Side-chain swaps in a nanobody against a gluconate 2-dehydrogenase subunit 3 family protein

The target is a gluconate 2-dehydrogenase subunit 3 family protein from Alphaproteobacteria, possibly a single domain of it: MTDPRLTALIDTLLPGDGGDWPSAGALGLGPRMAEMAALAPGGSEALEGVLAGLPEGFAEAAPEEREAALTALEEADPARFGKVVTAGYNAYYTTPAVRDVIERLTGYENRPPQPKGYELPPFDERLLETVRARGPIWRAAPE

The starting nanobody, numbered sequentially along its chain, is: QVQLVESGGGLVQPGRSLRLSCAASGYLIAFLLMAWYRQAPGKQRELVASIAVDGGTDYADSVKGRFTISRDNGKNTVYLQMNSLKPEDTAVYYCNVGFSEYWGQGTQVTVSS

Modelled complex:
């Protein structure tokens, strides 16, 4: 059974955009975030600490209340919170549903290379602009 | 079903430099922690360097000061600049996403007289 606080946590970090980008909560990515955290040094402890710091009723709170709670946790311990954001990003951007979105928007094939070769197309920088402008990401977006 | 393709390995003399590249397909590396690992013959695979989403880097003690991890989000490519190479750096070098199960095929670096 998935911890509803874990689902709400990743969904607040990666809420989707109501369009091409699904929410992390709808994708059920809480357990994958925990898996990604466990693979990183100190990541499980960071995730446990952030979960322990969530206010009562976090999973049922309005989006603005969830965001305020996470902002406070980030301000209190930025290094710890950053490990959780990293785990959430790794969970989201490696999952098949999100890779299918990337394939549609960039033309990259989301399958193994053919025996005679499959050349990687040039990366479309417009995708970065689209994500930044409408981004289903926490505020630590890359530059 | 994603693909990470390492390149830039080769045979070089001690003290020389190499630059490894890892081109990604099906990922947006701008939103991912990226890492380089290496595996020498008969040894366990070890973390060499990582670069976080915010640009923060981390290095194994054995390469600190000699190796530099970087990325070009516009090319969706991660780099490892390896300077002052030593025979002990001989290994297959692997690109990795998020310390996860997702690896490239590796590129061989051999440092020998």
């Amino acid at each position: 059974m998935t911890d509803p606080r874990l689902t709400a946590l990743i969904d607040t970090l990666l809420p989707g955009d109501g369009g091409d980008w699904p929410s992390a909560g709808a994708l059920g990515l809480g357990p994958r975030m925990a898996e990604m955290a466990a693979l990183a040094p100190g990541g499980s402890e960071a995730l446990e600490g952030v979960l322990a710091g969530l206010p009562e009723g976090f999973a049922e709170a309005a989006p603005e209340e969830r965001e305020a709670a996470l902002t406070a946790l980030e301000e209190a311990d930025p290094a710890r919170f950053g490990k959780v954001v990293t785990a959430g990003y790794n969970a989201y951007y490696t999952t098949p549903a999100v890779r299918d979105v990337i394939e549609r928007l960039t033309g990259y094939e989301n399958r193994p290379p053919q025996p005679k070769g499959y050349e990687l197309p040039p990366f479309d920088e417009r995708l970065l602009e689209t994500v930044r402008a409408r981004g289903p990401i926490w505020r630590a977006a890359p530059e | 079903q994603v693909q990470l393709v390492e390149s830039g390995g080769g045979l070089v003399q001690p003290g020389r430099s190499l630059r490894l590249s890892c081109a990604a397909s099906g990922y947006l590396i701008a939103f991912l922690l990226m890492a380089w690992y290496r595996q020498a013959p008969g040894k366990q695979r070890e973390l060499v360097a990582s670069i976080a989403v915010d640009g923060g880097t981390d290095y194994a003690d054995s390469v600190k000061g000699r190796f530099t991890i970087s990325r070009d989000n516009g090319k969706n490519t991660v780099y490892l600049q390896m300077n002052s190479l030593k025979p002990e750096d001989t290994a297959v070098y692997y690109c990795n996403v998020g310390f996860s199960e997702y690896w490239g095929q590796g590129t061989q670096v051999t440092v020998s007289s």

All structures and effects described here are computed predictions, and real binding may differ.

1. The variant F31R/V97G/F99L is predicted to be deleterious, and the starting nanobody remains the working design. In that design, binder F31 in CDR1 lies against target Y93, L128, V131 and I137, while F99 in CDR3 covers target L39, A40 and P41. Binder V97 only grazes target T94. The variant cannot be placed reliably, so its contacts are unknown. Losing both aromatic rings may cost too much nonpolar contact, though no single swap can be blamed.

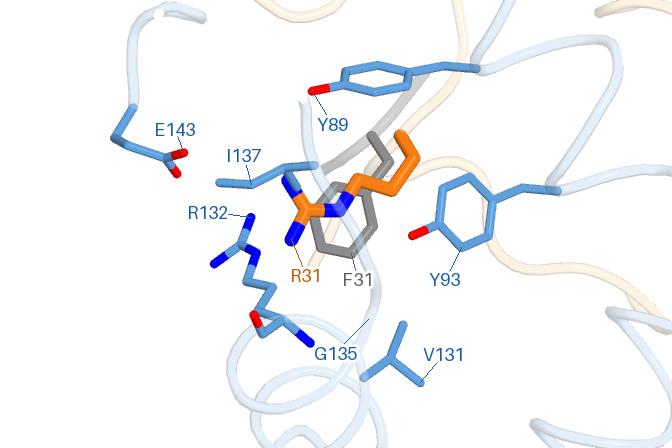
Binder swap F31R near target Y93, V131 and I137, with the old side chain gray, the new one orange and target residues blue. Only one of the repeated predictions is pictured each time, with dashes for its possible hydrogen bonds; only those that persist from model to model count as bonds in the text.

2. With G26N/G98L/Y102H, predicted affinity decreases sharply, and no dependable pose emerges. In the working design, G26 in CDR1 skims target R99, I102 and Y108. In CDR3, the backbone of G98 hydrogen-bonds to target N90, and Y102 rests on target T94. Glycine permits close approaches and unusual backbone angles, so adding side chains at these two sites may crowd the interface or reshape the loops.

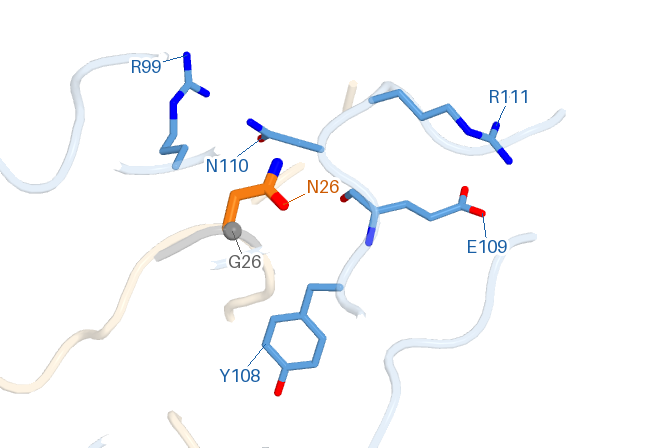
Binder swap G26N beside target R99, Y108 and E109.

3. The CDR1 pair Y27K/L32Y is predicted to be strongly deleterious. Before the swaps, binder Y27 contacts target T94, and binder L32 sits against target N90 and Y93, all on one helix. The variant has no trustworthy placement. Lysine would bring a positive charge into the neighborhood of target R99, and tyrosine may be too bulky for the space leucine fills.

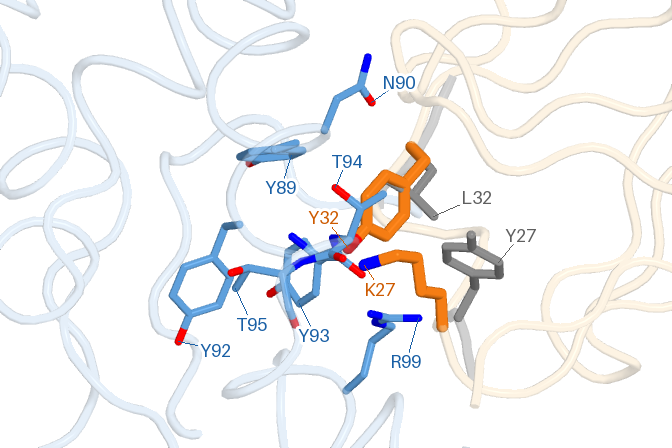
Binder swaps L32Y and Y27K with target N90, Y93, T94 and R99.

4. Predicted affinity decreases steeply for F31I/E101W, whose position on the target is uncertain. Isoleucine keeps binder position 31 nonpolar but offers less surface to target Y93 and V131. In CDR3, tryptophan removes the carboxylate with which E101 forms a salt bridge to target R32. It also removes a like-charge pairing with target E35, but any relief appears too small to offset the losses.

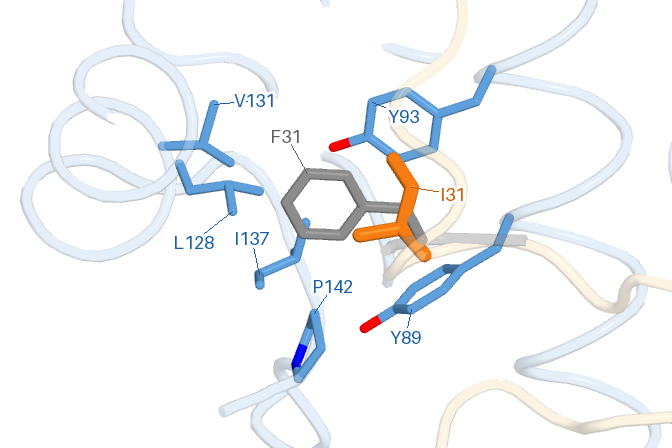
Binder swap F31I among target Y93, L128, V131 and I137.

5. Three swaps in CDR1, Y27I/L28F/F31Y, are together predicted to be deleterious. Binder I27 contacts target R99 in place of T94. Where L28 touches target I102, F123 and L127, F28 keeps I102 and L127 and trades F123 for V131. Binder Y31 retains target Y93 and V131 and gains A141, but loses L128 and I137. Packing is mostly redistributed, and the contacts do not clearly explain the decline. The working design is unchanged.

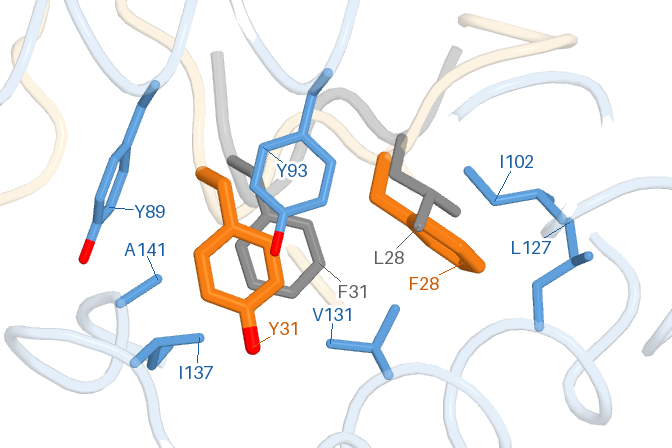
Binder swaps F31Y and L28F with target Y93, I102, L127, V131 and A141.

6. The variant F31W/L33W/Y102R is predicted to be highly deleterious and yields no credible complex. In the working design, L33 in CDR1 touches target T86 and hydrogen-bonds through its backbone to target N90. Two tryptophans may be more than this stretch of the loop can fit against the helix. Arginine at binder position 102 also replaces a ring lying on target T94 with a positive charge near target R99.

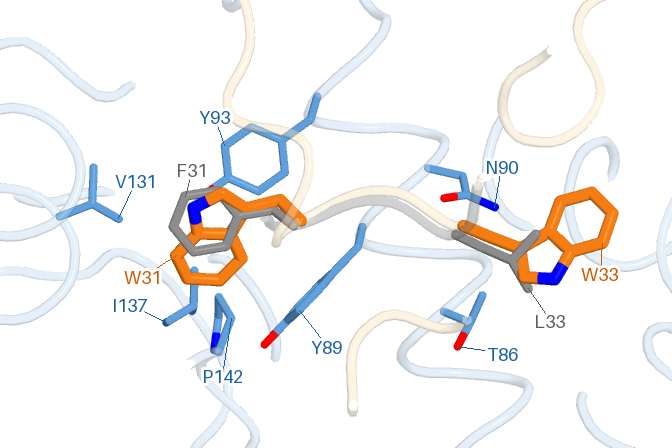
Binder swaps F31W and L33W with target T86, Y89, N90 and Y93.

7. With F31R/L33N/D58E, predicted affinity increases, and this variant becomes the working design. Binder R31 gives up target L128 and V131 but lies along Y89, Y93 and I137. It hydrogen-bonds to target Y93 and to the backbone of R132, G135 and P136, a role suited to arginine's long reach and multiple donors. Binder N33 keeps the backbone bond to target N90 and adds a side-chain bond to it. Position 58, in CDR2, makes no lasting contact before or after. Elsewhere, binder Y27 gains a hydrogen bond to target R99, L28 reaches target Y93 and V2 reaches target E103, while S25 leaves target L120. The new hydrogen bonds plausibly account for the gain, but F31R also appears in variant 1, so its value seems to depend on the accompanying swaps.

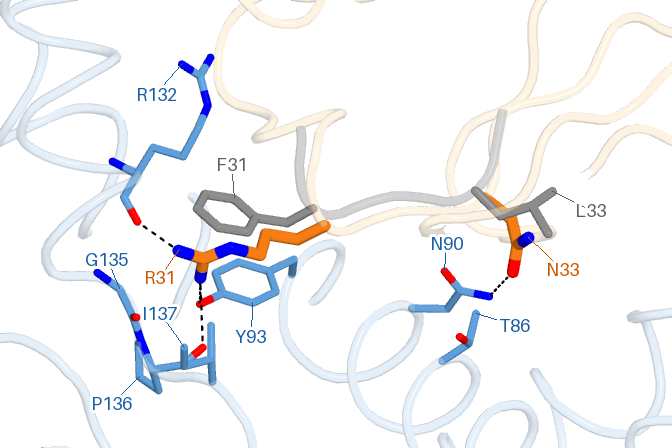
Binder swaps F31R and L33N with target N90, Y93, R132, G135 and P136.

8. For R31H/G98R, predicted affinity decreases markedly, and the binder finds no convincing pose. Histidine is probably too short to reproduce the bonds from binder R31 to the target backbone at R132, G135 and P136. Binder G98 lightly touches target M36, N90 and T94, and there may be little room between them for arginine. As in variant 2, a large side chain at this glycine accompanies a large predicted loss.

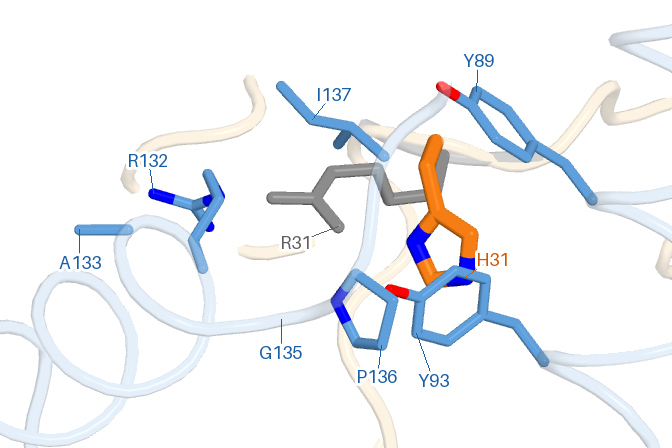
Binder swap R31H with target Y93, R132, G135 and P136.

9. The conservative CDR3 pair V97I/Y102F is predicted to be strongly deleterious. Binder V97 now sits against target T94, whereas the larger I97 only brushes it. Binder F102 keeps T94 but loses the packing and hydrogen bond that Y102 makes with target R99. Binder Y27 loses its bond to R99 as well, V2 leaves target E103 and L28 leaves target Y93, although N33 gains target T86. Adding one carbon and removing one hydroxyl thus seems to loosen contacts well beyond the swapped sites.

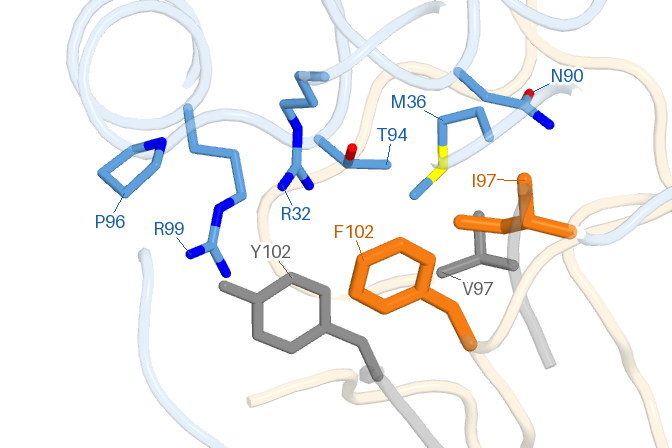
Binder swaps Y102F and V97I with target N90, T94, P96 and R99.

10. A large decrease in predicted affinity follows L32I/V97I/S100V, and the variant's pose is unresolved. In the working design, binder L32, V97 and S100 all converge on target T94, with L32 also touching target N90 and Y93. Each swap adds bulk or moves a branch closer to the backbone. Their shared fit around the threonine may leave little tolerance for such changes of shape.

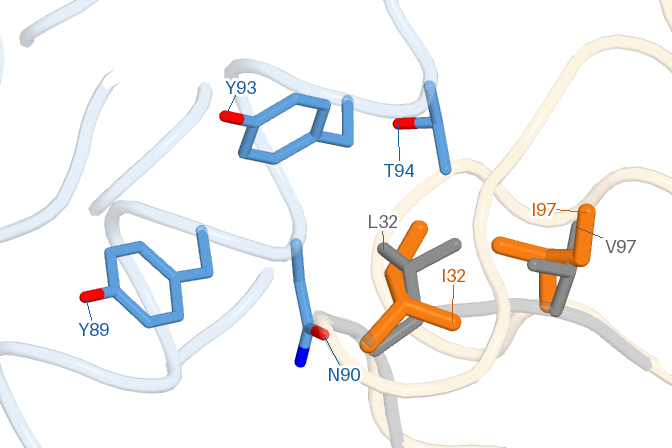
Binder swaps L32I and V97I with target Y89, N90, Y93 and T94.

11. The combination Y27M/R31E/L32F is predicted to be very deleterious, with no reliable geometry to inspect. Methionine lacks the hydroxyl that binder Y27 can offer target R99. Glutamate at binder position 31 replaces hydrogen-bond donors with acceptors, a poor match for the target's backbone carbonyls around G135 and P136. Phenylalanine, like tyrosine in variant 3, may overfill the site of binder L32.

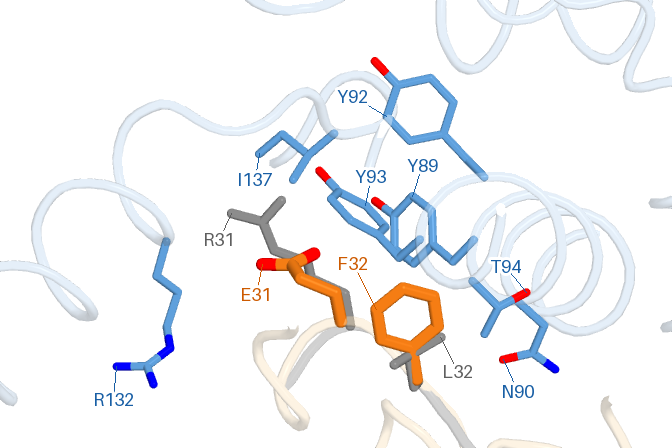
Binder swaps R31E and L32F with target N90, Y93, T94 and R132.

12. Predicted affinity decreases greatly with N33K/F99I/E101A, which has no well-defined pose. Lysine is probably too long to copy the side-chain bond from binder N33 to target N90. Isoleucine withdraws the ring of binder F99 from target L39 and A40, and alanine cannot form the salt bridge from binder E101 to target R32. Three separate interactions are at stake, and their shares of the loss are unknown.

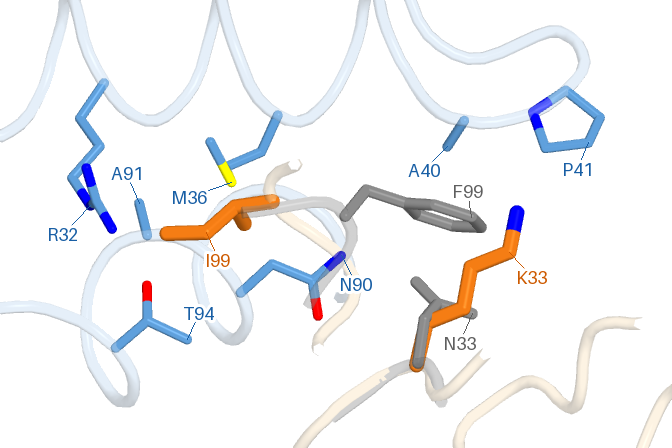
Binder swaps F99I and N33K with target R32, M36, A40, P41 and N90.

13. In CDR1, L28P/R31F/L32A is predicted to be severely deleterious. The binder shifts on the target. Its P28 touches target Y108 instead of the Y93, I102 and V131 reached by leucine, and A32 loses steady contact with target N90, Y93 and T94. Binder F31 settles among target W21, Y93, I102, T106 and V131, without arginine's hydrogen bonds. Binder Y27 and N33 find new bonds to the target backbone and V53 reaches target Y93, but V2 leaves target R99 and E103, and Y27 leaves T94. The new contacts apparently do not make up for those lost.

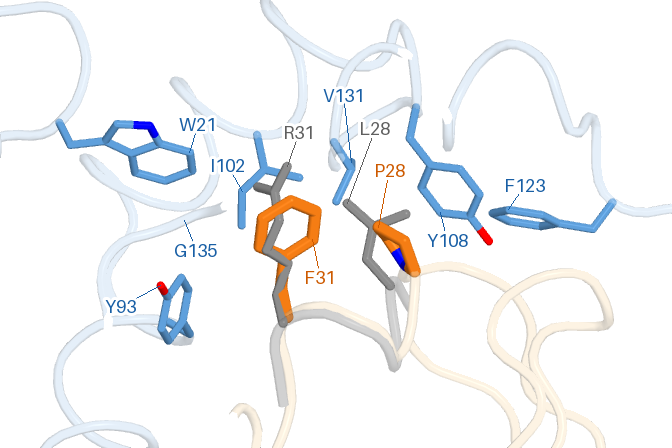
Binder swaps R31F and L28P with target W21, Y93, I102, Y108 and V131.

14. With Y27R/L28Y/R31K, predicted affinity decreases substantially, and the placement is unreliable. Arginine at binder position 27 would face a like charge in target R99. Tyrosine brings a hydroxyl toward target I102 and V131, the nonpolar partners of binder L28. Lysine preserves the charge of binder R31, but its single amino group may not span the same hydrogen-bond partners.

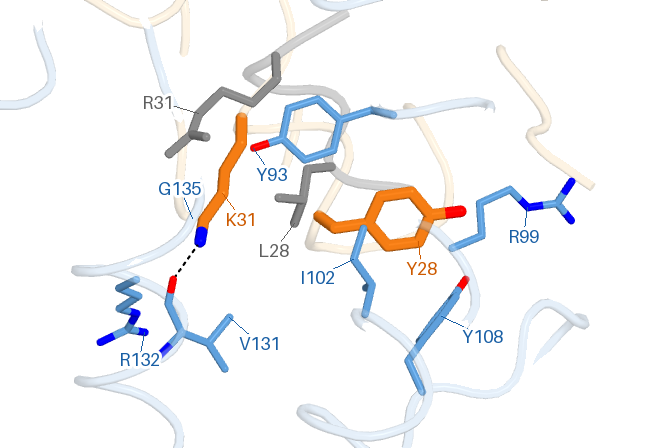
Binder swaps R31K and L28Y with target Y93, R99, I102, V131 and R132.

15. The pair N33S/D54G is predicted to be beneficial and is carried into the working design. Binder S33 keeps both the backbone and side-chain hydrogen bonds to target N90, with less packing than asparagine. Position 54, in CDR2, has no stable contact as either residue. Binder E58 now reaches target P41, while V2 leaves target E103 and L28 loosens from target Y93 and I102. These contacts do not clearly explain the gain; serine may fit more easily, or glycine may relax CDR2.

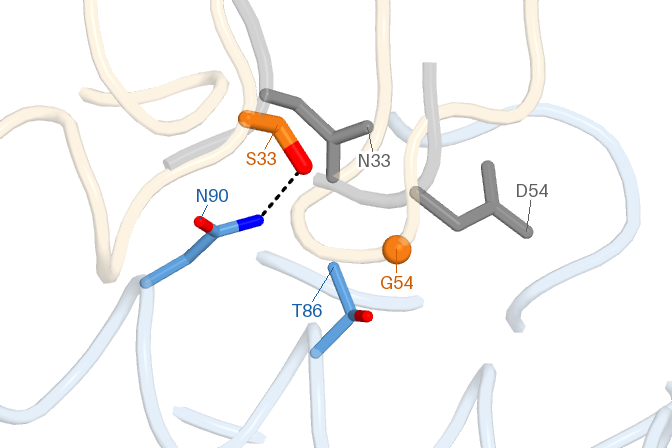
Binder swaps N33S and D54G, shown with target T86 and N90.

16. For L28W/A30E/A52D, predicted affinity increases, and all three swaps join the working design. The pose shifts, and where binder L28 only skims target Y93 and I102, W28 presses against both and extends to target V131 and R132. Binder E30 forms a salt bridge with R132, where alanine has no steady partner. In CDR2, D52 makes a faint new contact with target T86, and framework L47 reaches target P41. The broad indole and the new charge pair are the likeliest contributors, though neither is tested alone.

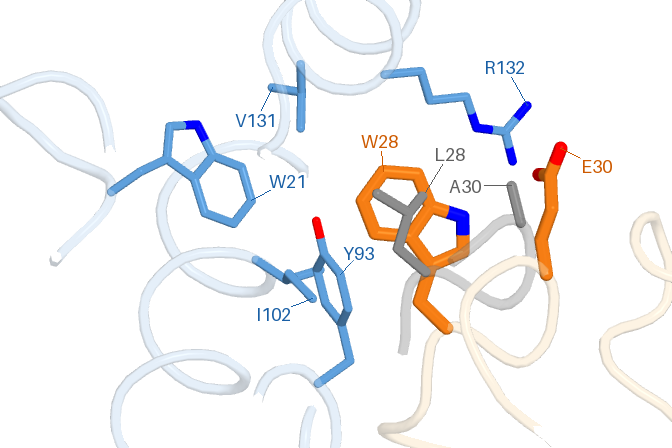
Binder swaps L28W and A30E with target Y93, I102, V131 and R132.

Variant 16 is the best design overall, with a confidently modelled interface and a predicted affinity far above that of the starting nanobody. It carries L28W/A30E/F31R/L33S/A52D/D54G/D58E, and its sequence is: QVQLVESGGGLVQPGRSLRLSCAASGYWIERLSMAWYRQAPGKQRELVASIDVGGGTEYADSVKGRFTISRDNGKNTVYLQMNSLKPEDTAVYYCNVGFSEYWGQGTQVTVSS

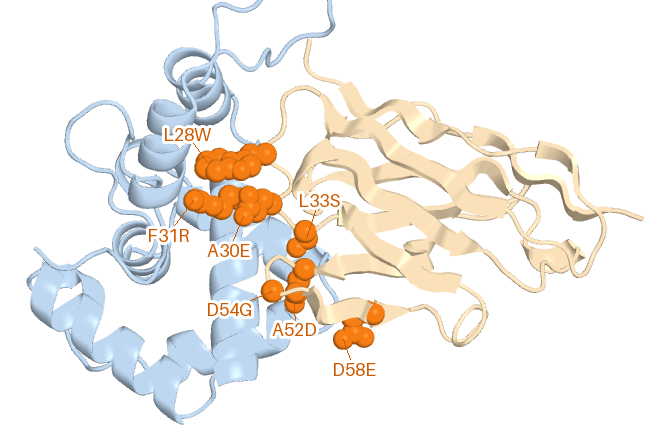
The final complex, with the target pale blue, the binder pale orange and side chains that differ from the start as orange spheres.

The predictions favor a binder that grips the target helix bearing Y89, N90, Y93 and T94, chiefly through CDR1. Binder position 31 does best with arginine, bonding to target Y93 and the backbone of P136, and position 33 with a small polar residue bonding to target N90. Tryptophan at binder position 28 covers target Y93, I102 and V131, although phenylalanine and tyrosine there appear only in deleterious combinations. Acidic residues at binder positions 30 and 101 pair with target R132 and R32, respectively, and binder Y27 hydrogen-bonds to target R99.

The predictions also favor retaining binder L32, V97, S100 and Y102 around target T94, and binder F99 over target L39, A40 and P41. They argue against large side chains at binder positions 33 and 98, aromatic rings at 32, positive charge at 27 and loss of the acid at 101. Because every variant combines several swaps, these preferences are inferences about residues in context.